# Shaping a helical minibinder to a glyoxalase surface

The target, a glyoxalase from Actinomycetes, posed a problem of mixed chemistry. Its binding site spread across strands, loops and helices, with tryptophans and aliphatic side chains interspersed among glutamates and arginines. A 68-residue, three-helix minibinder had to cover the nonpolar patches while accommodating the charges beside them.

Target sequence: MSEPGFTVGRIVPDLVTERLSELADFYADIFGLDTNMDQGWVRSLGPCGGGGELIIMAAAEVEDPVPMMSIGVDDVDAAYARARAADATIVYEITDEPWGVRRFFLADPDGRVVNVVGHHPSSEAENVEAVAHR

Starting binder: METREERALRKLERIMKDFEEMIRQARSEGDDERLAFIMDAIFAALSPDLLELFRERFREFIEEERRQ

Backbone model:
């Protein structure tokens, strides 16, 4: 199998549920995960010290197409080109977002939506990093 | 009873406060990357209208912070 020309650095599951508090408590309690954010309709869990993230969202608050996971890559344009060469179905066209990513969505052969995303400081995101570091 | 629009605005204000705090606390490129991916994973599930409200609010936050 040939090398893809980019590296996957993160895989972040995005669980949509009718039972957010129950599901989030289950994962946090069994695996000892920290709650990194809790907005009632969305909760972010992760291991102490980082290295992963689990996103859990209330089904009533999301709208299709909802990615089932995000795959973080260091070269999202290379990932996009490879997905196109494989005739993957693109369901959200590649674009920059003001919060510092470049992303696209694809649908896998079973129709599951996957968010493919790279950290991509735009001029707006460069300003976010300047605020954060100063 | 809260309208759909009032609920959306309340959600926007609350989650933006969390993001603003997380941005101000970030100290490295690794922190920046992790935060961007968390925000993006959440925003990826929003309706187009609500997502555009988040884009507008995020740009406003950046402009406000640049003045300080």
């Amino acid at each position: 199998m040939s090398e893809p020309g980019f590296t996957v650095g993160r895989i972040v599951p995005d669980l949509v549920t009718e039972r957010l508090s129950e599901l989030a408590d289950f994962y946090a309690d069994i695996f000892g995960l920290d709650t990194n954010m809790d907005q009632g309709w969305v909760r972010s869990l992760g291991p102490c010290g980082g290295g992963g993230e689990l996103i859990i969202m209330a089904a009533a608050e999301v709208e299709d197409p909802v990615p089932m996971m995000s795959i973080g890559v260091d070269d999202v344009d290379a990932a996009y080109a490879r997905a196109r060469a494989a005739d993957a179905t693109i369901v959200y066209e590649i674009t920059d977002e003001p919060w510092g990513v470049r992303r696209f969505f694809l649908a896998d052969p079973d129709g599951r939506v996957v968010n493919v995303v790279g950290h991509h400081p735009s001029s707006e995101a460069e300003n976010v990093e300047a605020v954060a570091h100063r | 009873m809260e309208t759909r629009e009032e609920r959306a605005l309340r959600k926007l204000e609350r989650i933006m406060k969390d993001f603003e705090e997380m941005i101000r606390q970030a100290r490295s490129e690794g922190d920046d990357e992790r935060l961007a991916f968390i925000m993006d994973a959440i925003f990826a599930a929003l309706s187009p209208d609500l997502l555009e409200l988040f884009r507008e609010r995020f740009r406003e936050f950046i402009e406000e912070e640049r003045r300080q």

Nothing here was made or assayed, and all structures and binding effects are computed predictions. Each round was built on and compared with the parent sequence, the best design up to that point.

## The Trp41 and Trp99 regions of the target

Round 1 combined D18V and D32Y, which appeared to improve predicted binding. On binder helix 1, Asp18 had hydrogen-bonded to target Gln39, whereas Val18 packed against both Gln39 and Trp41. On helix 2, Asp32 had hydrogen-bonded to target His133 but lay close to the like charge of Glu129. Tyr32 instead packed on target Val128 and Glu129 and hydrogen-bonded to the Trp99 backbone. Charge relief and added packing were both plausible contributors, and the changes were carried forward together.

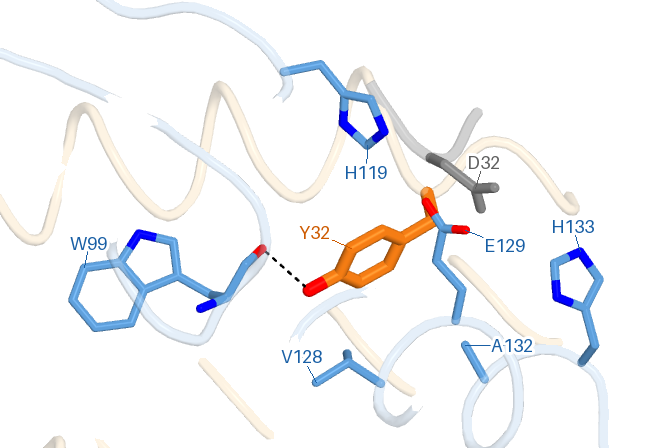
D32Y near target Trp99, Val128, Glu129 and His133, with the old side chain gray, the new one orange and target residues blue. Only one of the repeated predictions is pictured each time, with dashes for its possible hydrogen bonds; the text follows the consensus of the predictions, so the two can differ.

Round 2 paired R34Q with R59Y, and the model left the parent sequence as the better binder. Arg34 on binder helix 2 had formed a salt bridge with target Glu53 and packed on Arg10, but Gln34 scarcely reached either. On helix 3, Tyr59 replaced an arginine's salt bridge to target Glu124 with a hydrogen bond and packing. Either change could have caused the decline, and neither was kept.

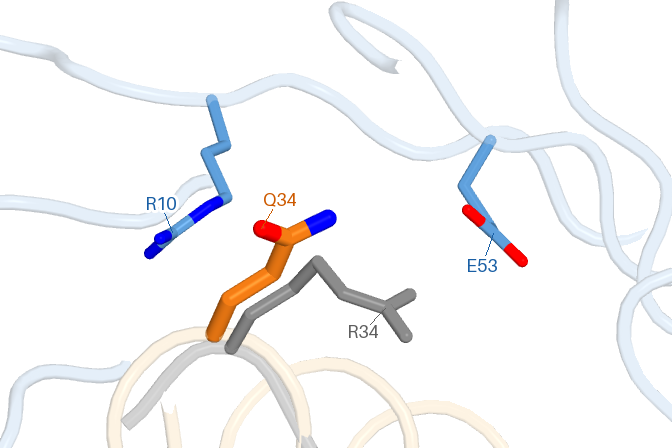
R34Q beside target Arg10 and Glu53.

Round 3 modeled F58V, which greatly enhanced predicted binding. Phe58 on binder helix 3 had packed on target Pro98 and Val128, and valine retained only Pro98. Elsewhere, binder Ile15 gained packing on target Trp41, and binder Arg27 formed a backbone hydrogen bond with target Ala132. The local contacts did not explain the gain, though removing the ring may have let the helices settle better. Val58 joined the parent sequence.

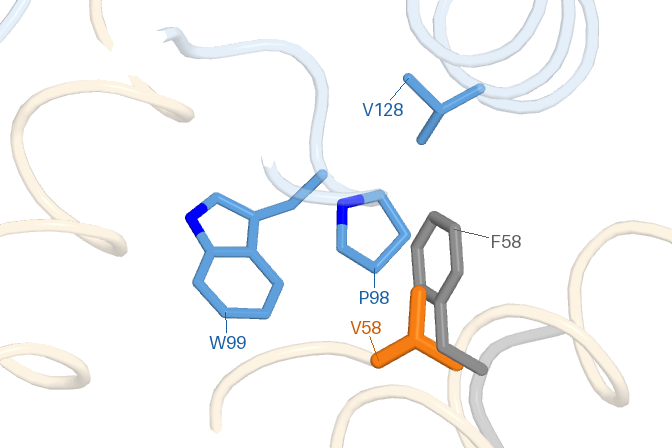
F58V among target Pro98, Trp99 and Val128.

## Binder helix 1 and its neighbors

Round 4 introduced I23Y and A36V, which appeared to impair predicted binding severely. Ile23 on binder helix 1 had packed on target Ala132, while tyrosine found no stable partner. Position 36 on helix 2 only grazed target Trp99 and Val101 with either side chain. The backbone bond from binder Arg27 to target Ala132 also vanished, suggesting that added bulk had disturbed this edge. The pair was dropped.

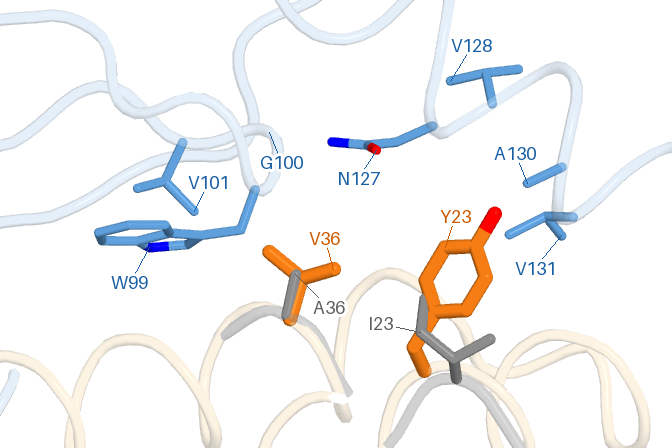
I23Y and A36V with target Trp99, Val101, Val128 and Val131.

In round 5, R14S with R66H gave a design predicted to trail the parent sequence, which was retained. Binder Arg14 had lain against target Trp41 and formed a salt bridge with Glu61, but serine barely reached the tryptophan. On helix 3, His66 kept the arginine's packing on target Asn127, bonded to its backbone and added Val131. The loss at position 14 seemed the likelier cause, although it was not isolated.

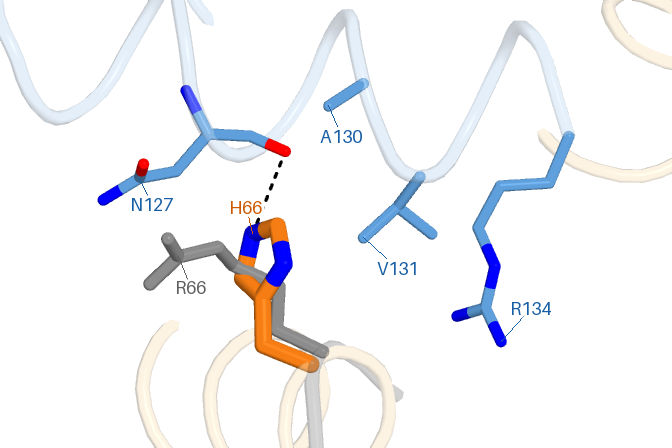
R66H near target Asn127, Val131 and Arg134.

Round 6 modeled V18P and Q25R, and predicted binding fell sharply. Pro18 kept the valine's contact with target Gln39 but exchanged Trp41 for Met37. Binder position 25 hydrogen-bonded to the target Asn36 backbone as either glutamine or arginine. Proline lacks the amide hydrogen that a helix relies on, so distortion of helix 1 was a reasonable suspicion. Both changes were discarded.

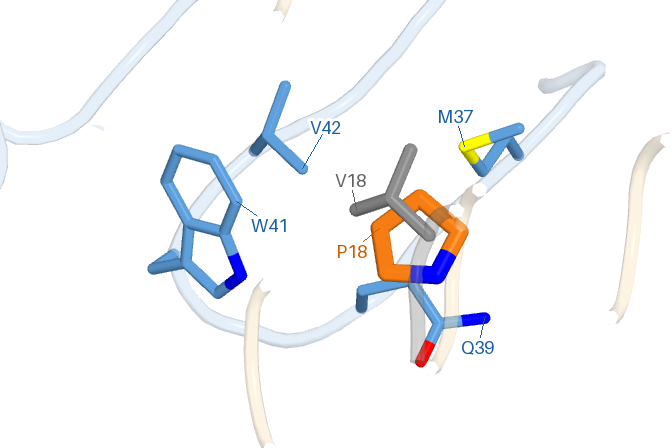
V18P beside target Met37, Gln39 and Trp41.

## Charged contacts on binder helices 2 and 3

Round 7 made the single change R34E, which appeared to leave predicted binding about the same. In this parent sequence, binder Arg34 packed on target Arg10 despite their like charges, and Glu34 turned that encounter into a salt bridge. The pairing brought no net benefit, perhaps because binder Phe37 and Ile62 lost packing on target Ser70 and Val131, respectively. Arg34 stayed.

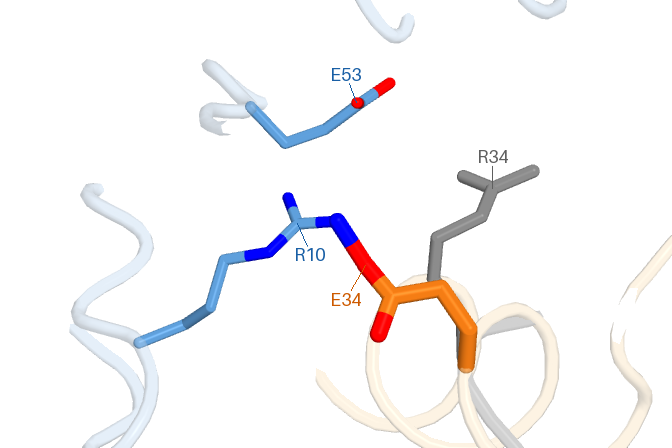
R34E between target Arg10 and Glu53.

Round 8 tried R55Y, and the parent sequence remained the better predicted binder by a wide margin. Arg55 on binder helix 3 had hydrogen-bonded to target Tyr92, formed a salt bridge with Glu97 and packed on Pro98. Tyrosine preserved only the proline contact. Since this change stood alone, it pointed to the value of those polar partners.

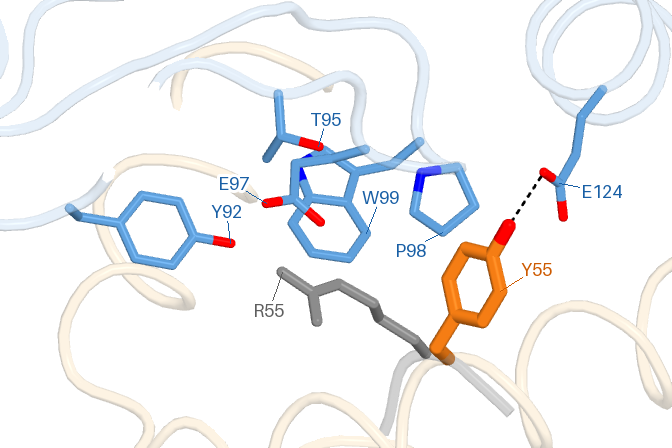
R55Y near target Tyr92, Glu97 and Pro98.

Round 9 modeled D40S with F54L, which weakened predicted binding and was set aside. Asp40 on binder helix 2 had formed a salt bridge with target Arg103, hydrogen-bonded to Trp99 and Asn115, and packed on Val101 and Val117. Serine kept hydrogen bonding but lost the ion pair and the packing. On helix 3, Leu54 contacted target Trp99 as phenylalanine had. The missing carboxylate was therefore the more evident suspect, though the smaller leucine may have contributed.

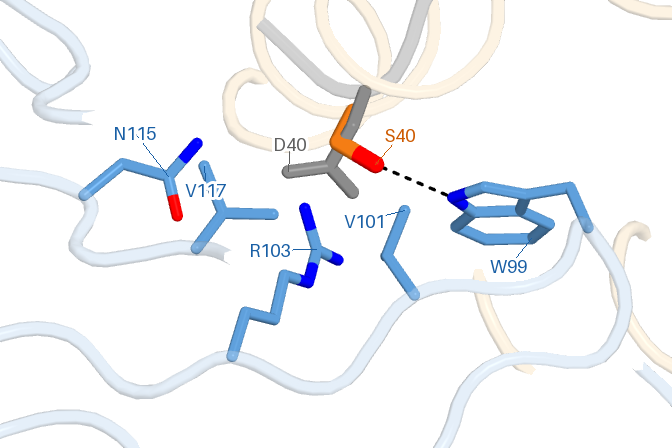
D40S among target Trp99, Arg103 and Asn115.

Round 10 brought I15R and R55K, which appeared to improve predicted binding. Arg15 on binder helix 1 preserved the isoleucine's packing on target Trp41 and added a hydrogen bond to the Glu61 backbone. Lys55 retained the arginine's interactions with target Tyr92, Glu97 and Pro98 and also packed on Trp99. Both side chains could lay a hydrocarbon stem against a ring while offering a charged tip to an oxygen. They entered the parent sequence together, their separate shares unknown.

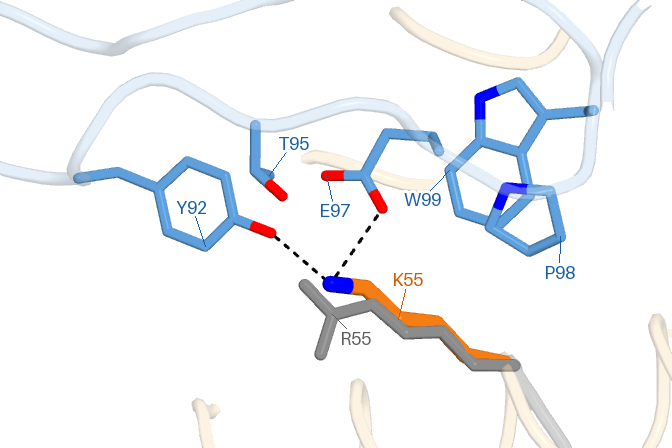
R55K near target Tyr92, Glu97, Pro98 and Trp99.

## The rim of the site

In round 11, K11I and R27L produced a design that the parent sequence was predicted to outperform. On binder helix 1, Ile11 still packed on target Glu63 but lost the lysine's salt bridge to it. Leu27 kept packing on target Ala132 without the hydrogen bonds that Arg27 had made to the Val131 and Ala132 backbones. Binder Arg7 picked up a salt bridge to target Glu63, apparently too little compensation, and the pair was dropped.

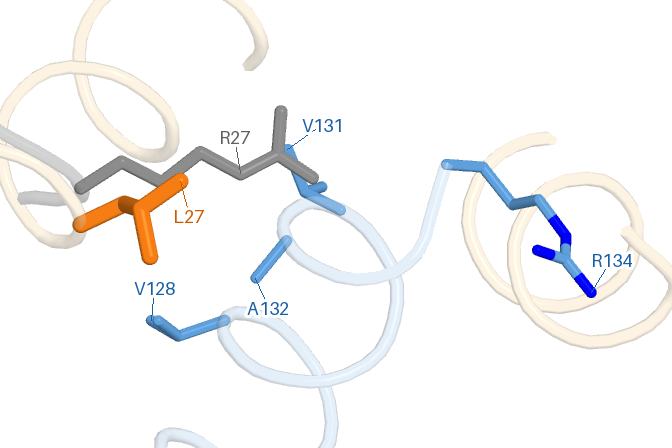
R27L beside target Val131, Ala132 and Arg134.

Round 12 modeled K17E and K55Y, which lowered predicted binding and were not kept. Binder position 17 only brushed target Gln39 before and after. This time Tyr55 hydrogen-bonded to target Tyr92 and Glu97 and packed on Pro98 and Trp99, yet it could not reproduce the lysine's salt bridge. As in round 8, charge at this position seemed to matter, although Glu17 could not be excluded.

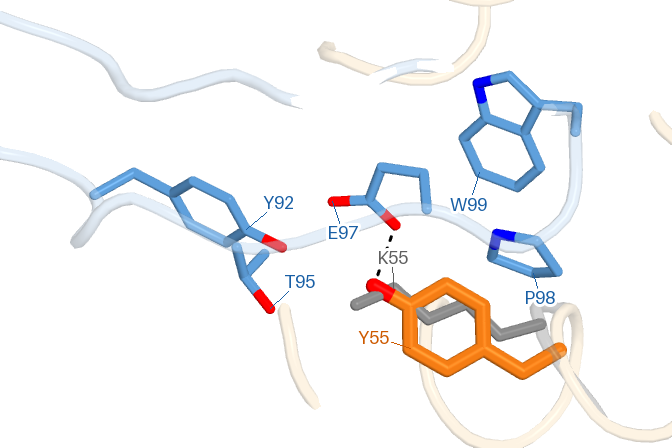
K55Y among target Tyr92, Glu97, Pro98 and Trp99.

Round 13 introduced L50N, which appeared to have essentially no effect on predicted binding. Leu50 on binder helix 3 had hardly contacted target Glu63, and asparagine formed a hydrogen bond with it. Such a bond may barely repay the cost of displacing water. The parent sequence kept Leu50.

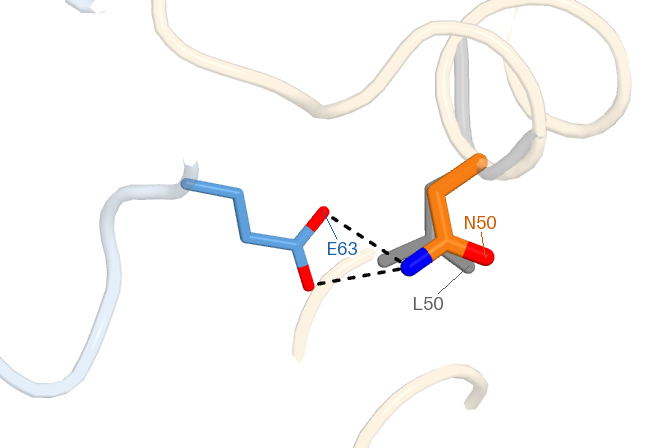
L50N next to target Glu63.

## The target's strands and Trp99 loop

Round 14 combined E33G and F54Y, leaving the parent sequence far ahead in predicted binding. Gly33 on binder helix 2 traded the glutamate's packing on target His119 for a backbone hydrogen bond. Tyr54 lost the phenylalanine's contact with target Trp99 and gained no lasting replacement. Glycine may have loosened the helix, or the added hydroxyl may have fitted poorly. Neither change was retained.

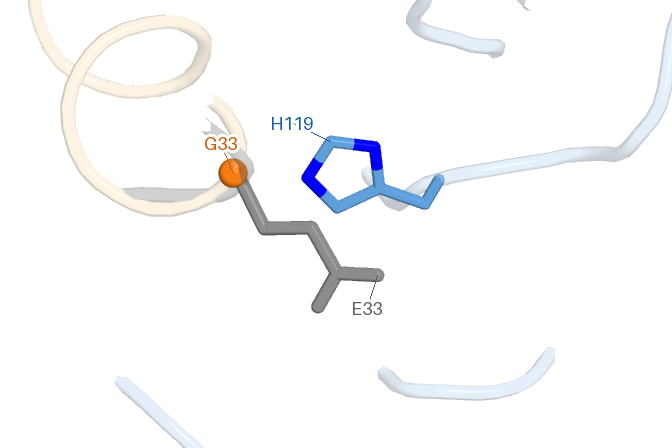
E33G beside target His119.

Round 15 modeled A41H with I62F, which impaired predicted binding. Binder Ala41 had only skimmed the target strands, whereas histidine packed on Val12, Asp14, Ile55 and Met69 and hydrogen-bonded to Ser70. On helix 3, Phe62 kept the isoleucine's contact with target Val128 but lost Asn127. Binder Ile23 also lost its packing on target Ala132, and binder Arg27 its backbone bond there. Filling one space may have displaced another part of the interface, and the pair was discarded.

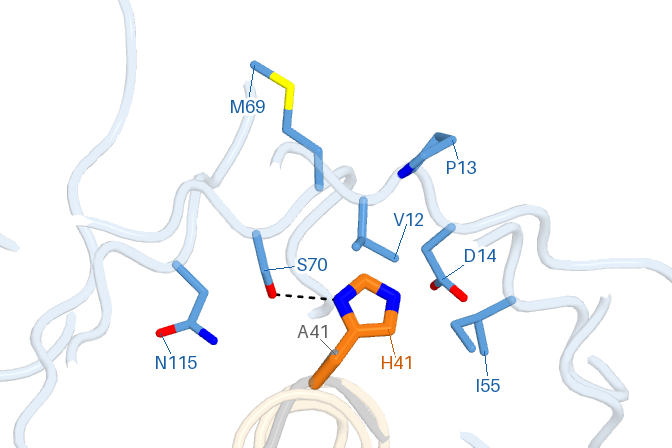
A41H among target Val12, Asp14, Ile55, Met69 and Ser70.

Round 16 paired M22Q and K55F, which appeared to impair predicted binding severely, so the parent sequence stood. Gln22 on binder helix 1 still packed on target Met37, though it was more polar than the methionine it replaced. Phe55 packed along target Glu97, Pro98 and Trp99 but lost the salt bridge to Glu97 and the hydrogen bond to Tyr92. This fitted the earlier aromatic substitutions, with Gln22 a possible additional cost.

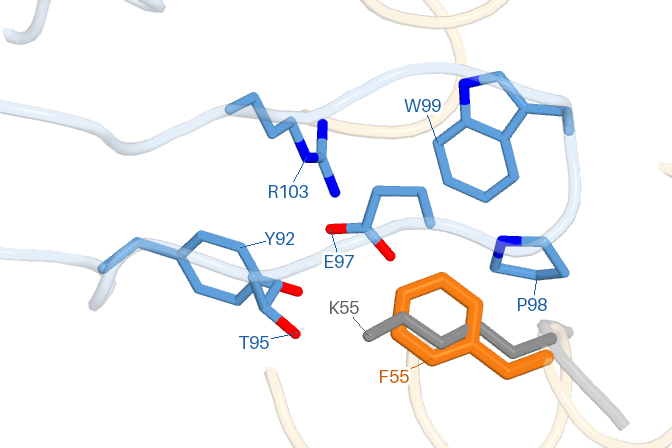
K55F near target Tyr92, Glu97, Pro98 and Trp99.

## The whole interface

The best design came from round 10 and carried I15R, D18V, D32Y, R55K and F58V. It had a confidently modeled interface and was predicted to bind far better than the starting binder.

Final binder: METREERALRKLERRMKVFEEMIRQARSEGDYERLAFIMDAIFAALSPDLLELFKERVREFIEEERRQ

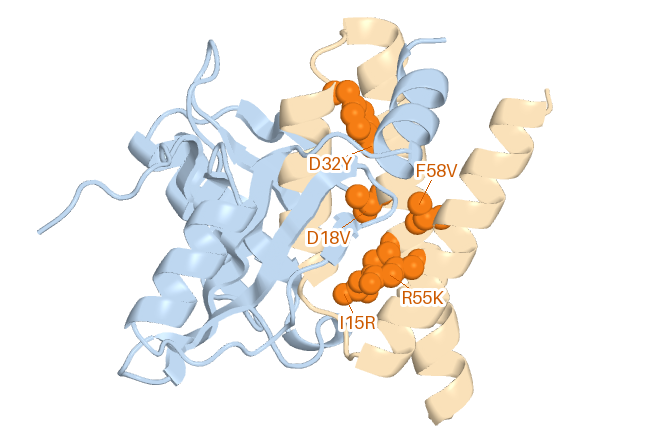
The final complex, with the target pale blue, the binder pale orange and side chains that differ from the start shown as orange spheres.

The predictions favored a cation at binder position 55, facing target Glu97 and Tyr92, and a compact valine rather than phenylalanine at 58, against target Pro98. Paired changes lent less direct support to Asp40 opposite target Arg103, Phe54 on target Trp99, and Tyr32 beside target Val128 and Glu129. On helix 1, they favored long basic side chains at 11, 14 and 15 around target Trp41, Glu61 and Glu63, a small hydrophobe at 18, and Ile23 and Arg27 against target Ala132. Binder Phe37 and Ile42 supplied nonpolar packing in the final model but were never varied.

The predictions most clearly discouraged aromatic residues at binder position 55. Designs with proline or glycine in the helices, or extra bulk at 23 and 36 or at 41 and 62, also fared worse. New polar contacts at 34 and 50 brought no predicted advantage.